The target is a sialidase family protein from Amycolatopsis.

Target sequence: MKILRKVVLATAASASALSFAAVPANAQPLSSAPYGAYANEGTFPSSGPCPHGSFRVQQEYTTNAPNALGGLITITVRLYYYGACGAFAEAQAADSSQASDRCSIVVDRSDDGGASWSSEEGWMDNGWAETKIANNLNGRLARGALVCDNLSGPLFIFRTNWY

Starting nanobody, numbered sequentially rather than by an antibody scheme: QVQLQESGGGLVQAGGSLRLSCKASGITGRPRRMTWYRQAPGKERELVALIFSGGYIHTVDSVKGRFTISRDNVQNTVYLEMNNLKPEDTAVYYCNAWSYGTEQDYWGQGTQVTVSS

Here is the predicted structure of the unmutated complex.
Amino acid sequence: MKILRKVVLATAASASALSFAAVPANAQPLSSAPYGAYANEGTFPSSGPCPHGSFRVQQEYTTNAPNALGGLITITVRLYYYGACGAFAEAQAADSSQASDRCSIVVDRSDDGGASWSSEEGWMDNGWAETKIANNLNGRLARGALVCDNLSGPLFIFRTNWY
Amino acid sequence: QVQLQESGGGLVQAGGSLRLSCKASGITGRPRRMTWYRQAPGKERELVALIFSGGYIHTVDSVKGRFTISRDNVQNTVYLEMNNLKPEDTAVYYCNAWSYGTEQDYWGQGTQVTVSS
Repeated sequence: MKILRKVVLATAASASALSFAAVPANAQPLSSAPYGAYANEGTFPSSGPCPHGSFRVQQEYTTNAPNALGGLITITVRLYYYGACGAFAEAQAADSSQASDRCSIVVDRSDDGGASWSSEEGWMDNGWAETKIANNLNGRLARGALVCDNLSGPLFIFRTNWY
Repeated sequence: QVQLQESGGGLVQAGGSLRLSCKASGITGRPRRMTWYRQAPGKERELVALIFSGGYIHTVDSVKGRFTISRDNVQNTVYLEMNNLKPEDTAVYYCNAWSYGTEQDYWGQGTQVTVSS
């Protein structure tokens, strides 16, 4: 019995053909930020206020990434979210013996609708990696990215949608 | 402004040793990958060794056991320790850094290594 995981494709790549709507003058975030505007950012999900079990998979993709021998390896990329804490990303190789020492998982946080971002990175070990938390609360966005090096070519990059 | 500065090249007798350094400045965050390439006259630029910010190292077979790449994460500096040098190692050695935030490679100007027989 196969369990199909739902892939939530938030194609938030609305081509911004939208000209800037009038932004309310002097609009500030409702709280401009809670104390510690990026609370929990740069920490791993743990038993504290951001326990791993409170996060839910928001997006899941499977991709074929290059391995060092010129072949491909299947890697699942997940973006997790918990509304009290933010987001983190995970990579899981289908065969842990083949994948992983040339790939990392990244979580990007954007404060400006995806125009620029900062990142937290986790290197794969034994076919698995997770990032630290990116605080995508308060209207900010997060996405996951799988980044793999190719010894003789351009890097492999696979990204989730912004959430 | 991103700058990569190589140093440590020069003239050395066969069997000798050199240590190359490359300091990256102006890159937001740590470069994800730092790489040494070399180019002998009339030849294509070729990979020598690379190191990721996570510690993974790859060294090509022709220099494995003789060349060692390492990285100082505090100074954003990559090193290439070259031992038992041979005349065929004569080349301009180039440092490269790849940044995830810009998705671009950055290159140094190169440093000459000449191995006399």

All structures and binding effects here are computed, and only experiments could confirm them.

The first candidate makes three swaps in the binder: R to M at position 32 and R to S at position 33 in CDR1, and G to Q at position 101 in CDR3. R32 forms a salt bridge with target E121, hydrogen-bonds to S104 and the V147 backbone, and rests against W123 and V147. R33 and G101 only graze the target. The combination is predicted to boost binding and becomes the running best. In a shifted pose, M32 keeps the V147 contact, Q101 hydrogen-bonds to target S119, and binder R45, F52 and D105 gain contacts. These gains may outweigh the lost salt bridge, though no single swap can take the credit.

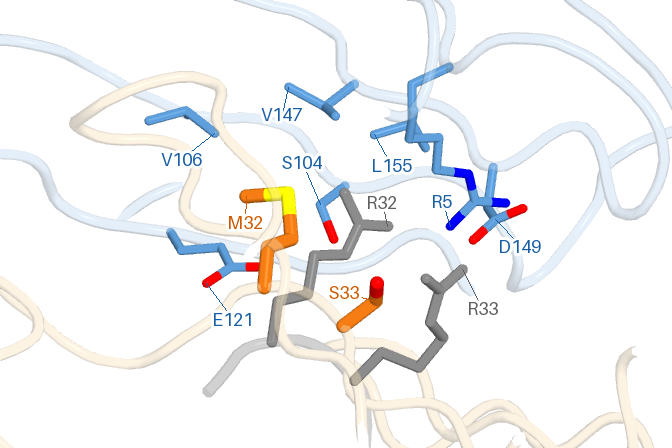
R to M at position 32 and R to S at position 33 near target E121, V147 and D149, with old side chains gray, new ones orange and target residues blue. These views use one predicted model apiece and draw its polar contacts as dashes; the description keeps to bonds found in a majority of the models.

Next comes Y to F at position 100 in CDR3. The tyrosine lies against target V106, D108 and V147 and hydrogen-bonds to D108. The calculation strongly disfavors this swap and finds no reliable binding arrangement. Phenylalanine keeps the ring and lacks only the hydroxyl, so the bond to D108 is probably an important anchor.

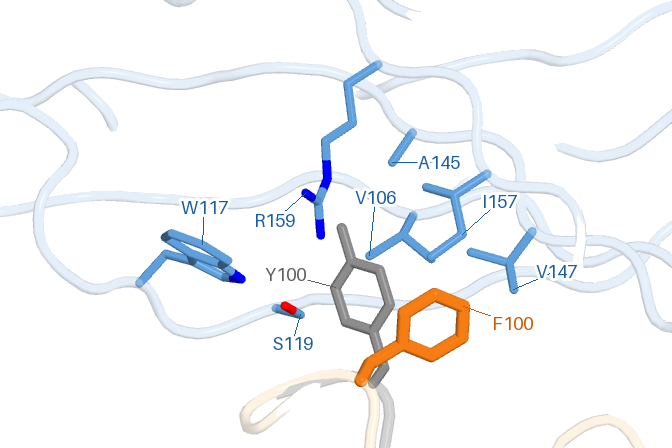
Y to F at position 100, overlaid on the earlier pose, near target V106, A145 and V147.

Another CDR3 candidate swaps D to N at position 105, where the aspartate touches target R5 and hydrogen-bonds to its backbone. Predicted binding is essentially unchanged, and the running best stays. Asparagine keeps the backbone bond, which suggests that the negative charge matters little here.

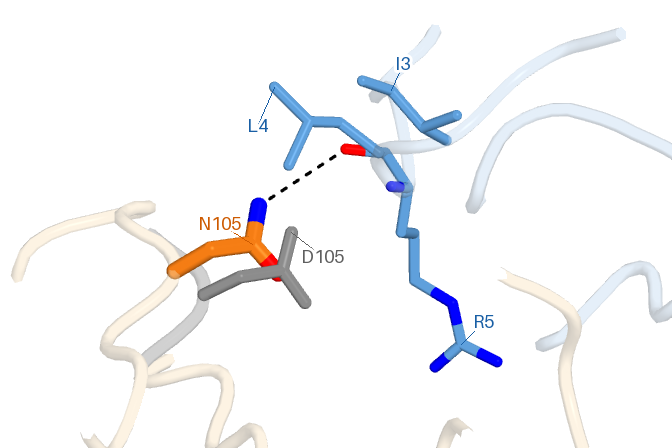
D to N at position 105, beside target I3, L4 and R5.

The following candidate combines M to V at position 32, S to K at position 53 in CDR2, and Y to T at position 100. M32 touches target V147, S53 hydrogen-bonds to E121, and Y100 bonds to D108. It comes out far behind in the prediction, with no dependable pose. Threonine has a hydroxyl but is probably too short to stand in for tyrosine, and the other swaps may add to the loss.

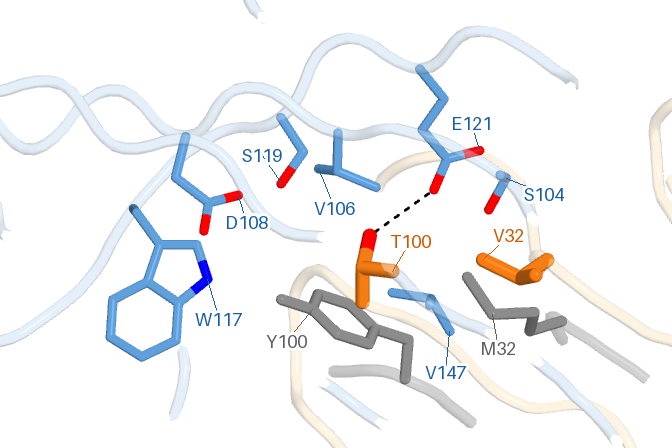
Y to T at position 100 and M to V at position 32, with target V106, D108, E121 and V147.

F to R at position 52 is then tried with S to N at position 53 and Y to D at position 100. F52, in CDR2, covers target R102, C103, V147 and D149, while S53 and Y100 bond to E121 and D108. A much weaker binder is expected, and its placement is uncertain. Two aromatic rings go at once, and the new aspartate could be repelled by target D108.

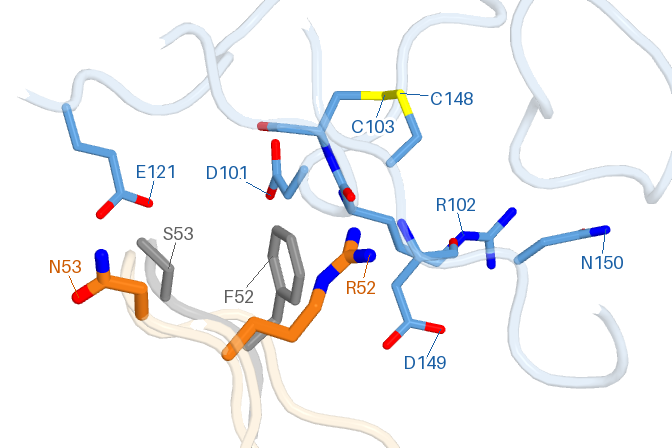
F to R at position 52 and S to N at position 53, overlaid on the earlier pose, near target R102, E121 and D149.

A single CDR2 swap follows, Y to I at position 56. The tyrosine contacts target D101, R102 and L151 and hydrogen-bonds to R102. The swap is predicted to diminish binding. Isoleucine still meets D101 and R102, but loses L151 and the hydrogen bond. A long, flat ring with a polar tip seems to suit this charged patch better than a short, branched hydrocarbon.

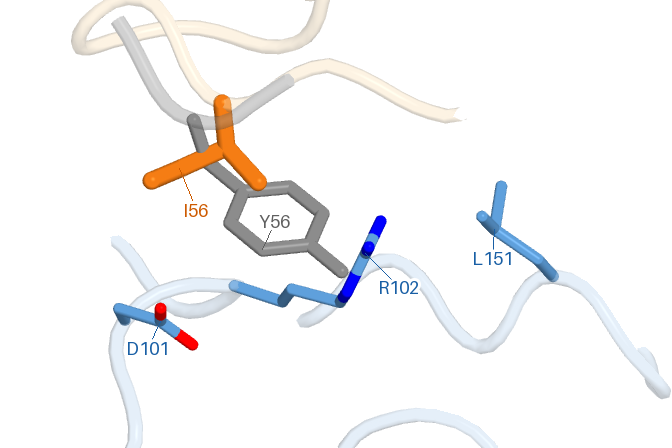
Y to I at position 56, with target D101, R102 and L151.

The next candidate carries M to L at position 32, S to R at position 33 and Q to P at position 101. M32 touches target V147, S33 skims R5 and D149, and Q101 bonds to S119. This set is computed to be unfavorable. R33 gains a salt bridge with target D149, and L32 reaches E121 as well as V147. However, P101 rests on W117 without the S119 bond, and binder R45 and D105 lose contact with target I3 and R5. Those losses may cost more than the salt bridge returns.

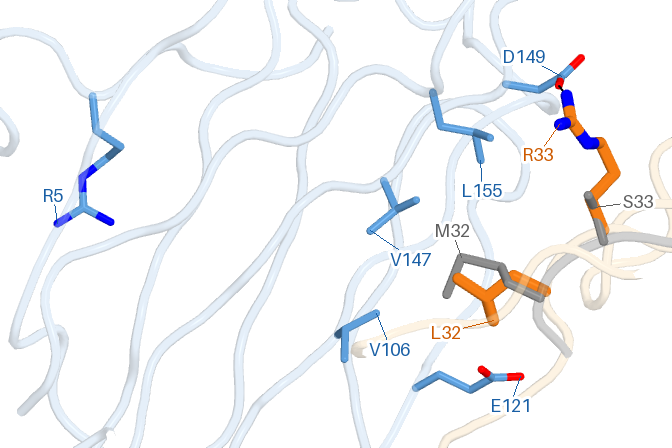
M to L at position 32 and S to R at position 33, near target E121, V147, D149 and L155.

Three CDR2 swaps come together: L to Q at position 50, S to T at position 53 and Y to E at position 56. L50 touches target L151, S53 bonds to E121, and Y56 lies along D101, R102 and L151. The prediction puts this candidate far behind. Q50 hydrogen-bonds to target R102 and D149, but T53 only brushes E121, and E56 brings a negative charge close to D101. Repulsion and lost nonpolar contact are plausible causes.

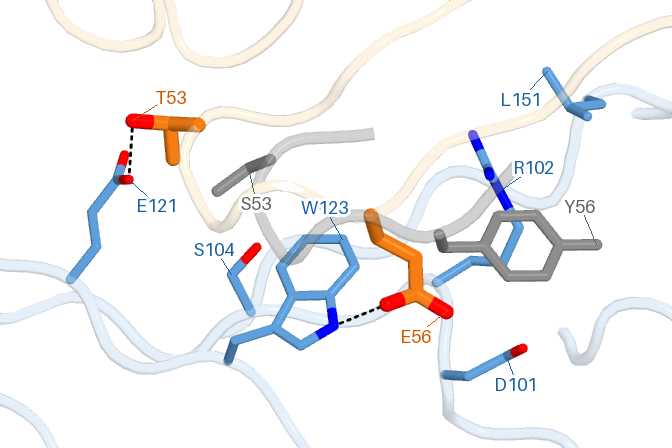
Y to E at position 56 and S to T at position 53, near target D101, R102 and E121.

Now F to L at position 52 joins Y to W at position 100 and E to K at position 103. F52 covers the patch around target C103, Y100 bonds to D108, and E103, in CDR3, forms a salt bridge with R159. Binding is predicted to diminish sharply, and no convincing pose emerges. Lysine would face a like charge in R159, and tryptophan lacks the tyrosine hydroxyl, but the effects cannot be separated.

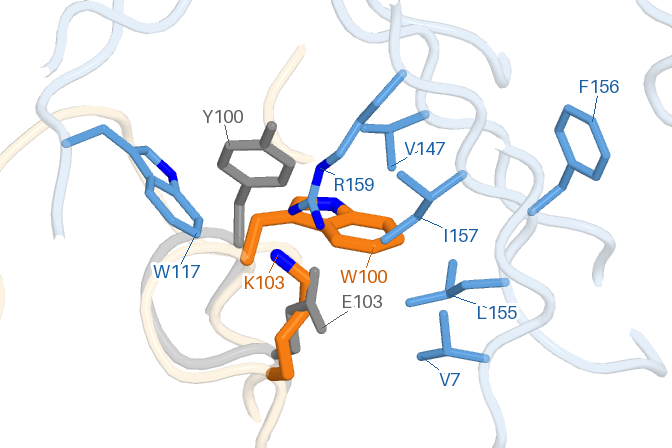
Y to W at position 100 and E to K at position 103, overlaid on the earlier pose, near target V147, I157 and R159.

L to P at position 50 is tested alone, replacing the leucine that leans on target L151. The calculation disfavors it. Proline makes no lasting contact with the target, and binder F52 loses R102 and C103, although Y37 and Y100 gain contacts. Besides giving up the leucine pairing, proline may distort the strand that supports F52.

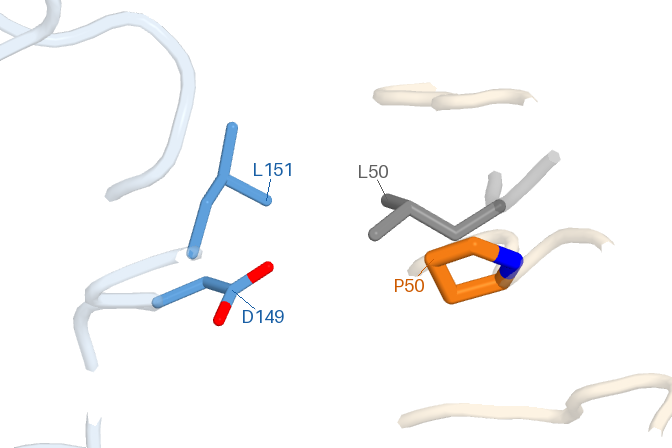
L to P at position 50, beside target D149 and L151.

Another lone swap is S to G at position 53, where the serine hydrogen-bonds to target E121. This candidate is expected to be a stronger binder and becomes the running best. Glycine sits only lightly against target S104, E121 and W123, and binder Y100 gains contact with A145. The contacts do not readily explain the improvement. Perhaps removing the side chain lets the loop settle more comfortably.

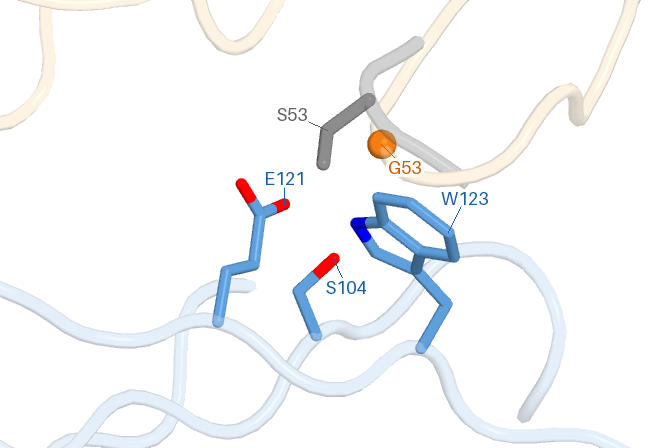
S to G at position 53, with target S104, E121 and W123.

The next candidate pairs G to E at position 54 with E to D at position 103. G54 grazes target W123, and E103 forms the salt bridge with R159. The pair is computed to be highly unfavorable. E54 now rests on W123, but D103 has no stable partner. Aspartate keeps the charge yet appears too short to reach R159, and losing glycine at position 54 may also hurt.

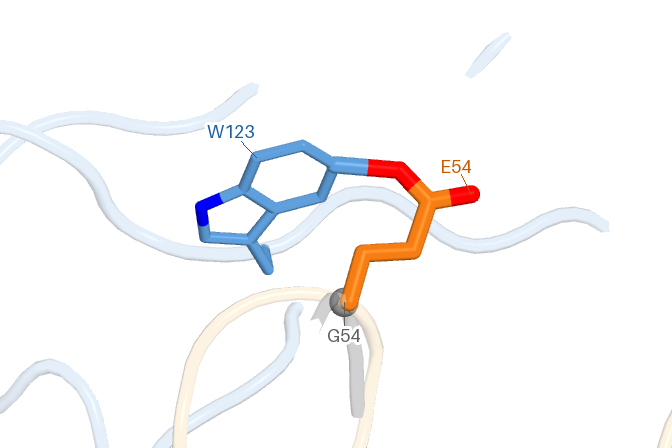
G to E at position 54, next to target W123.

L to Y at position 50 is then combined with G to T at position 54. In the running best, L50 only skims target D149 and L151, as G54 does W123. The candidate comes out behind in the prediction. Y50 fits against D149 and L151 and hydrogen-bonds to D149, while T54 meets E121 and W123. Yet binder F52, W98 and Y100 lose target C103, V147 and A145, respectively, so the added bulk may lift the central rings away.

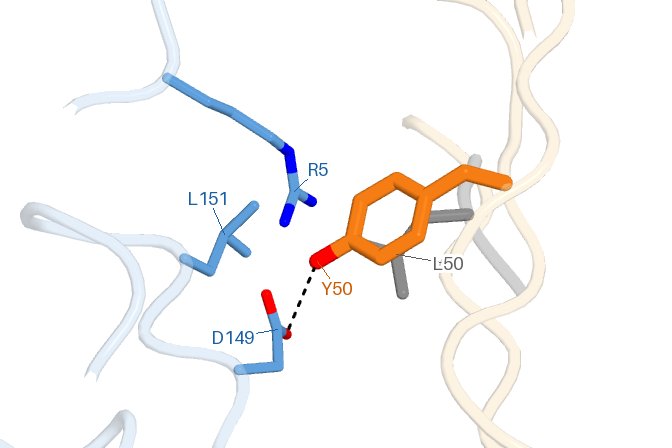
L to Y at position 50, near target R5, D149 and L151.

Then come G to P at position 53, G to P at position 54 and D to I at position 105. Both glycines lie lightly against the target near W123, and D105 bonds to the backbone of target R5. The calculation disfavors these swaps by a wide margin. P54 touches W123, but P53 makes only glancing contacts, I105 loses the backbone bond, and F52 slips off target C103. Adjacent prolines probably restrict a loop shape that glycines allow.

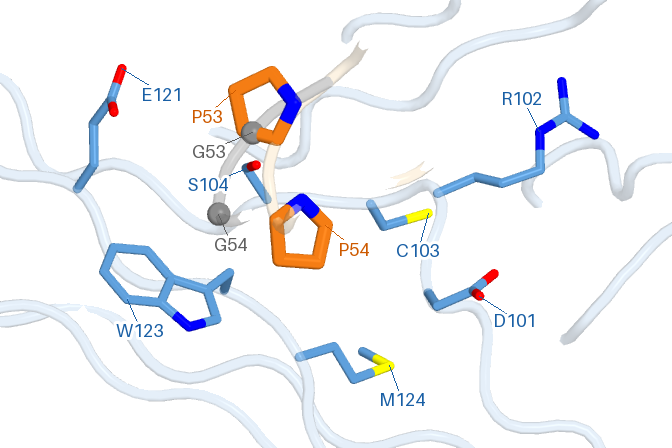
G to P at positions 53 and 54, near target D101, S104, E121 and W123.

M to Y at position 32 is tried with G to F at position 54. M32 now lies against target E121 and V147, while G54 just reaches W123. Far weaker binding is expected, with no trustworthy arrangement of the complex. Two large rings may crowd this side of the site, though either could be responsible.

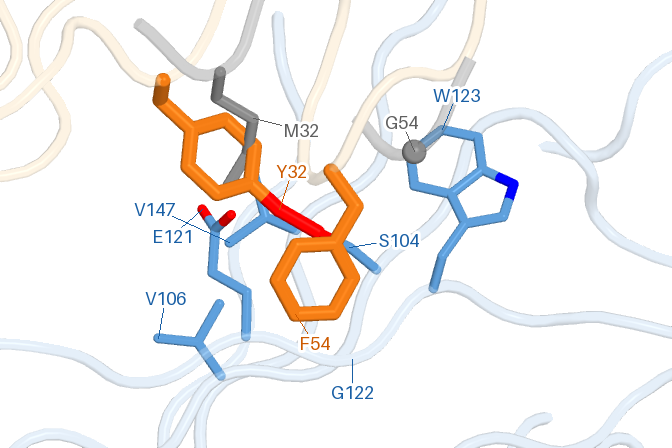
M to Y at position 32 and G to F at position 54, near target E121, W123 and V147.

Another candidate swaps H to W at position 58 in CDR2 and Y to D at position 100. H58 touches target L151. Y100 sits among V106, A145 and V147 and here hydrogen-bonds to both D108 and R159. The pair is predicted to diminish binding greatly, and the pose is unresolved. This matches every other replacement of Y100, so it says little about tryptophan at position 58.

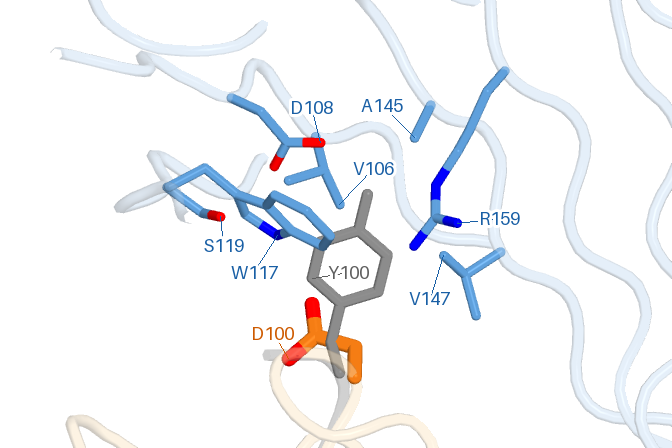
Y to D at position 100, overlaid on the earlier pose, with target V106, D108, V147 and R159.

G to S at position 29 in CDR1 is paired with D to N at position 105. G29 has no persistent target contact, and D105 touches target R5 and bonds to its backbone. The calculation favors this candidate, which becomes the running best. Neither new residue holds a stable contact, though binder L50 settles onto target L151. The contacts leave the gain largely unexplained. The swap at position 105 was neutral alone, but in an earlier background, so the serine cannot be credited with certainty.

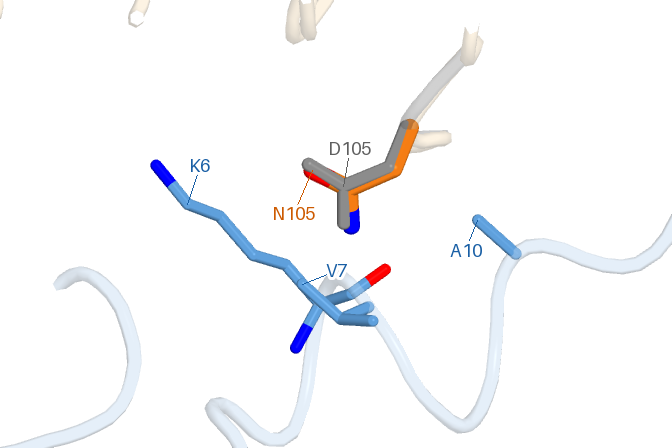
D to N at position 105, with the old binder overlaid on the new pose, near target K6, V7 and A10.

That candidate is the best overall, differing from the start by S29, M32, S33, G53, Q101 and N105. It is expected to be a much stronger binder than the starting nanobody, although its modelled interface is only moderately certain.

Final sequence: QVQLQESGGGLVQAGGSLRLSCKASGITSRPMSMTWYRQAPGKERELVALIFGGGYIHTVDSVKGRFTISRDNVQNTVYLEMNNLKPEDTAVYYCNAWSYQTEQNYWGQGTQVTVSS

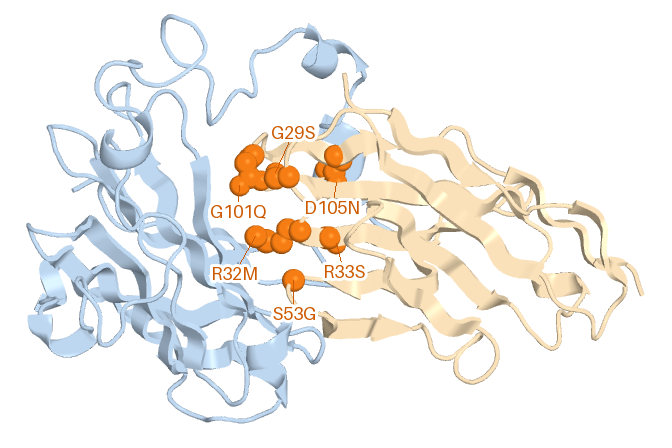
The whole final complex, with the target pale blue, the binder pale orange and side chains that differ from the start as orange spheres.

For this target, the predictions favor a binder that covers the strand surface around V147 with nonpolar side chains and meets the surrounding polar residues at the right reach. The clearest preference is tyrosine at binder position 100, with its ring on target V106, A145 and V147 and its hydroxyl at D108. Binder M32, F52 and W98 also converge on V147, although W98 is never varied. Leucine at position 50 and histidine at position 58 meet target L151, and tyrosine at position 56 lies along D101 and R102. Among the polar contacts, binder E103 pairs with target R159, Q101 with S119, and R30 with E121. Glycine is favored over serine at position 53, while position 105 tolerates aspartate or asparagine.

The predictions argue against replacing Y100, even with phenylalanine, and against proline at position 50 or isoleucine at position 56. With less certainty, because the swaps come in groups, they also discourage replacing G54, shortening E103 or reversing its charge, and placing an acid beside target D101. New hydrogen bonds and salt bridges appear to be a poor trade when they come at the expense of established contacts elsewhere.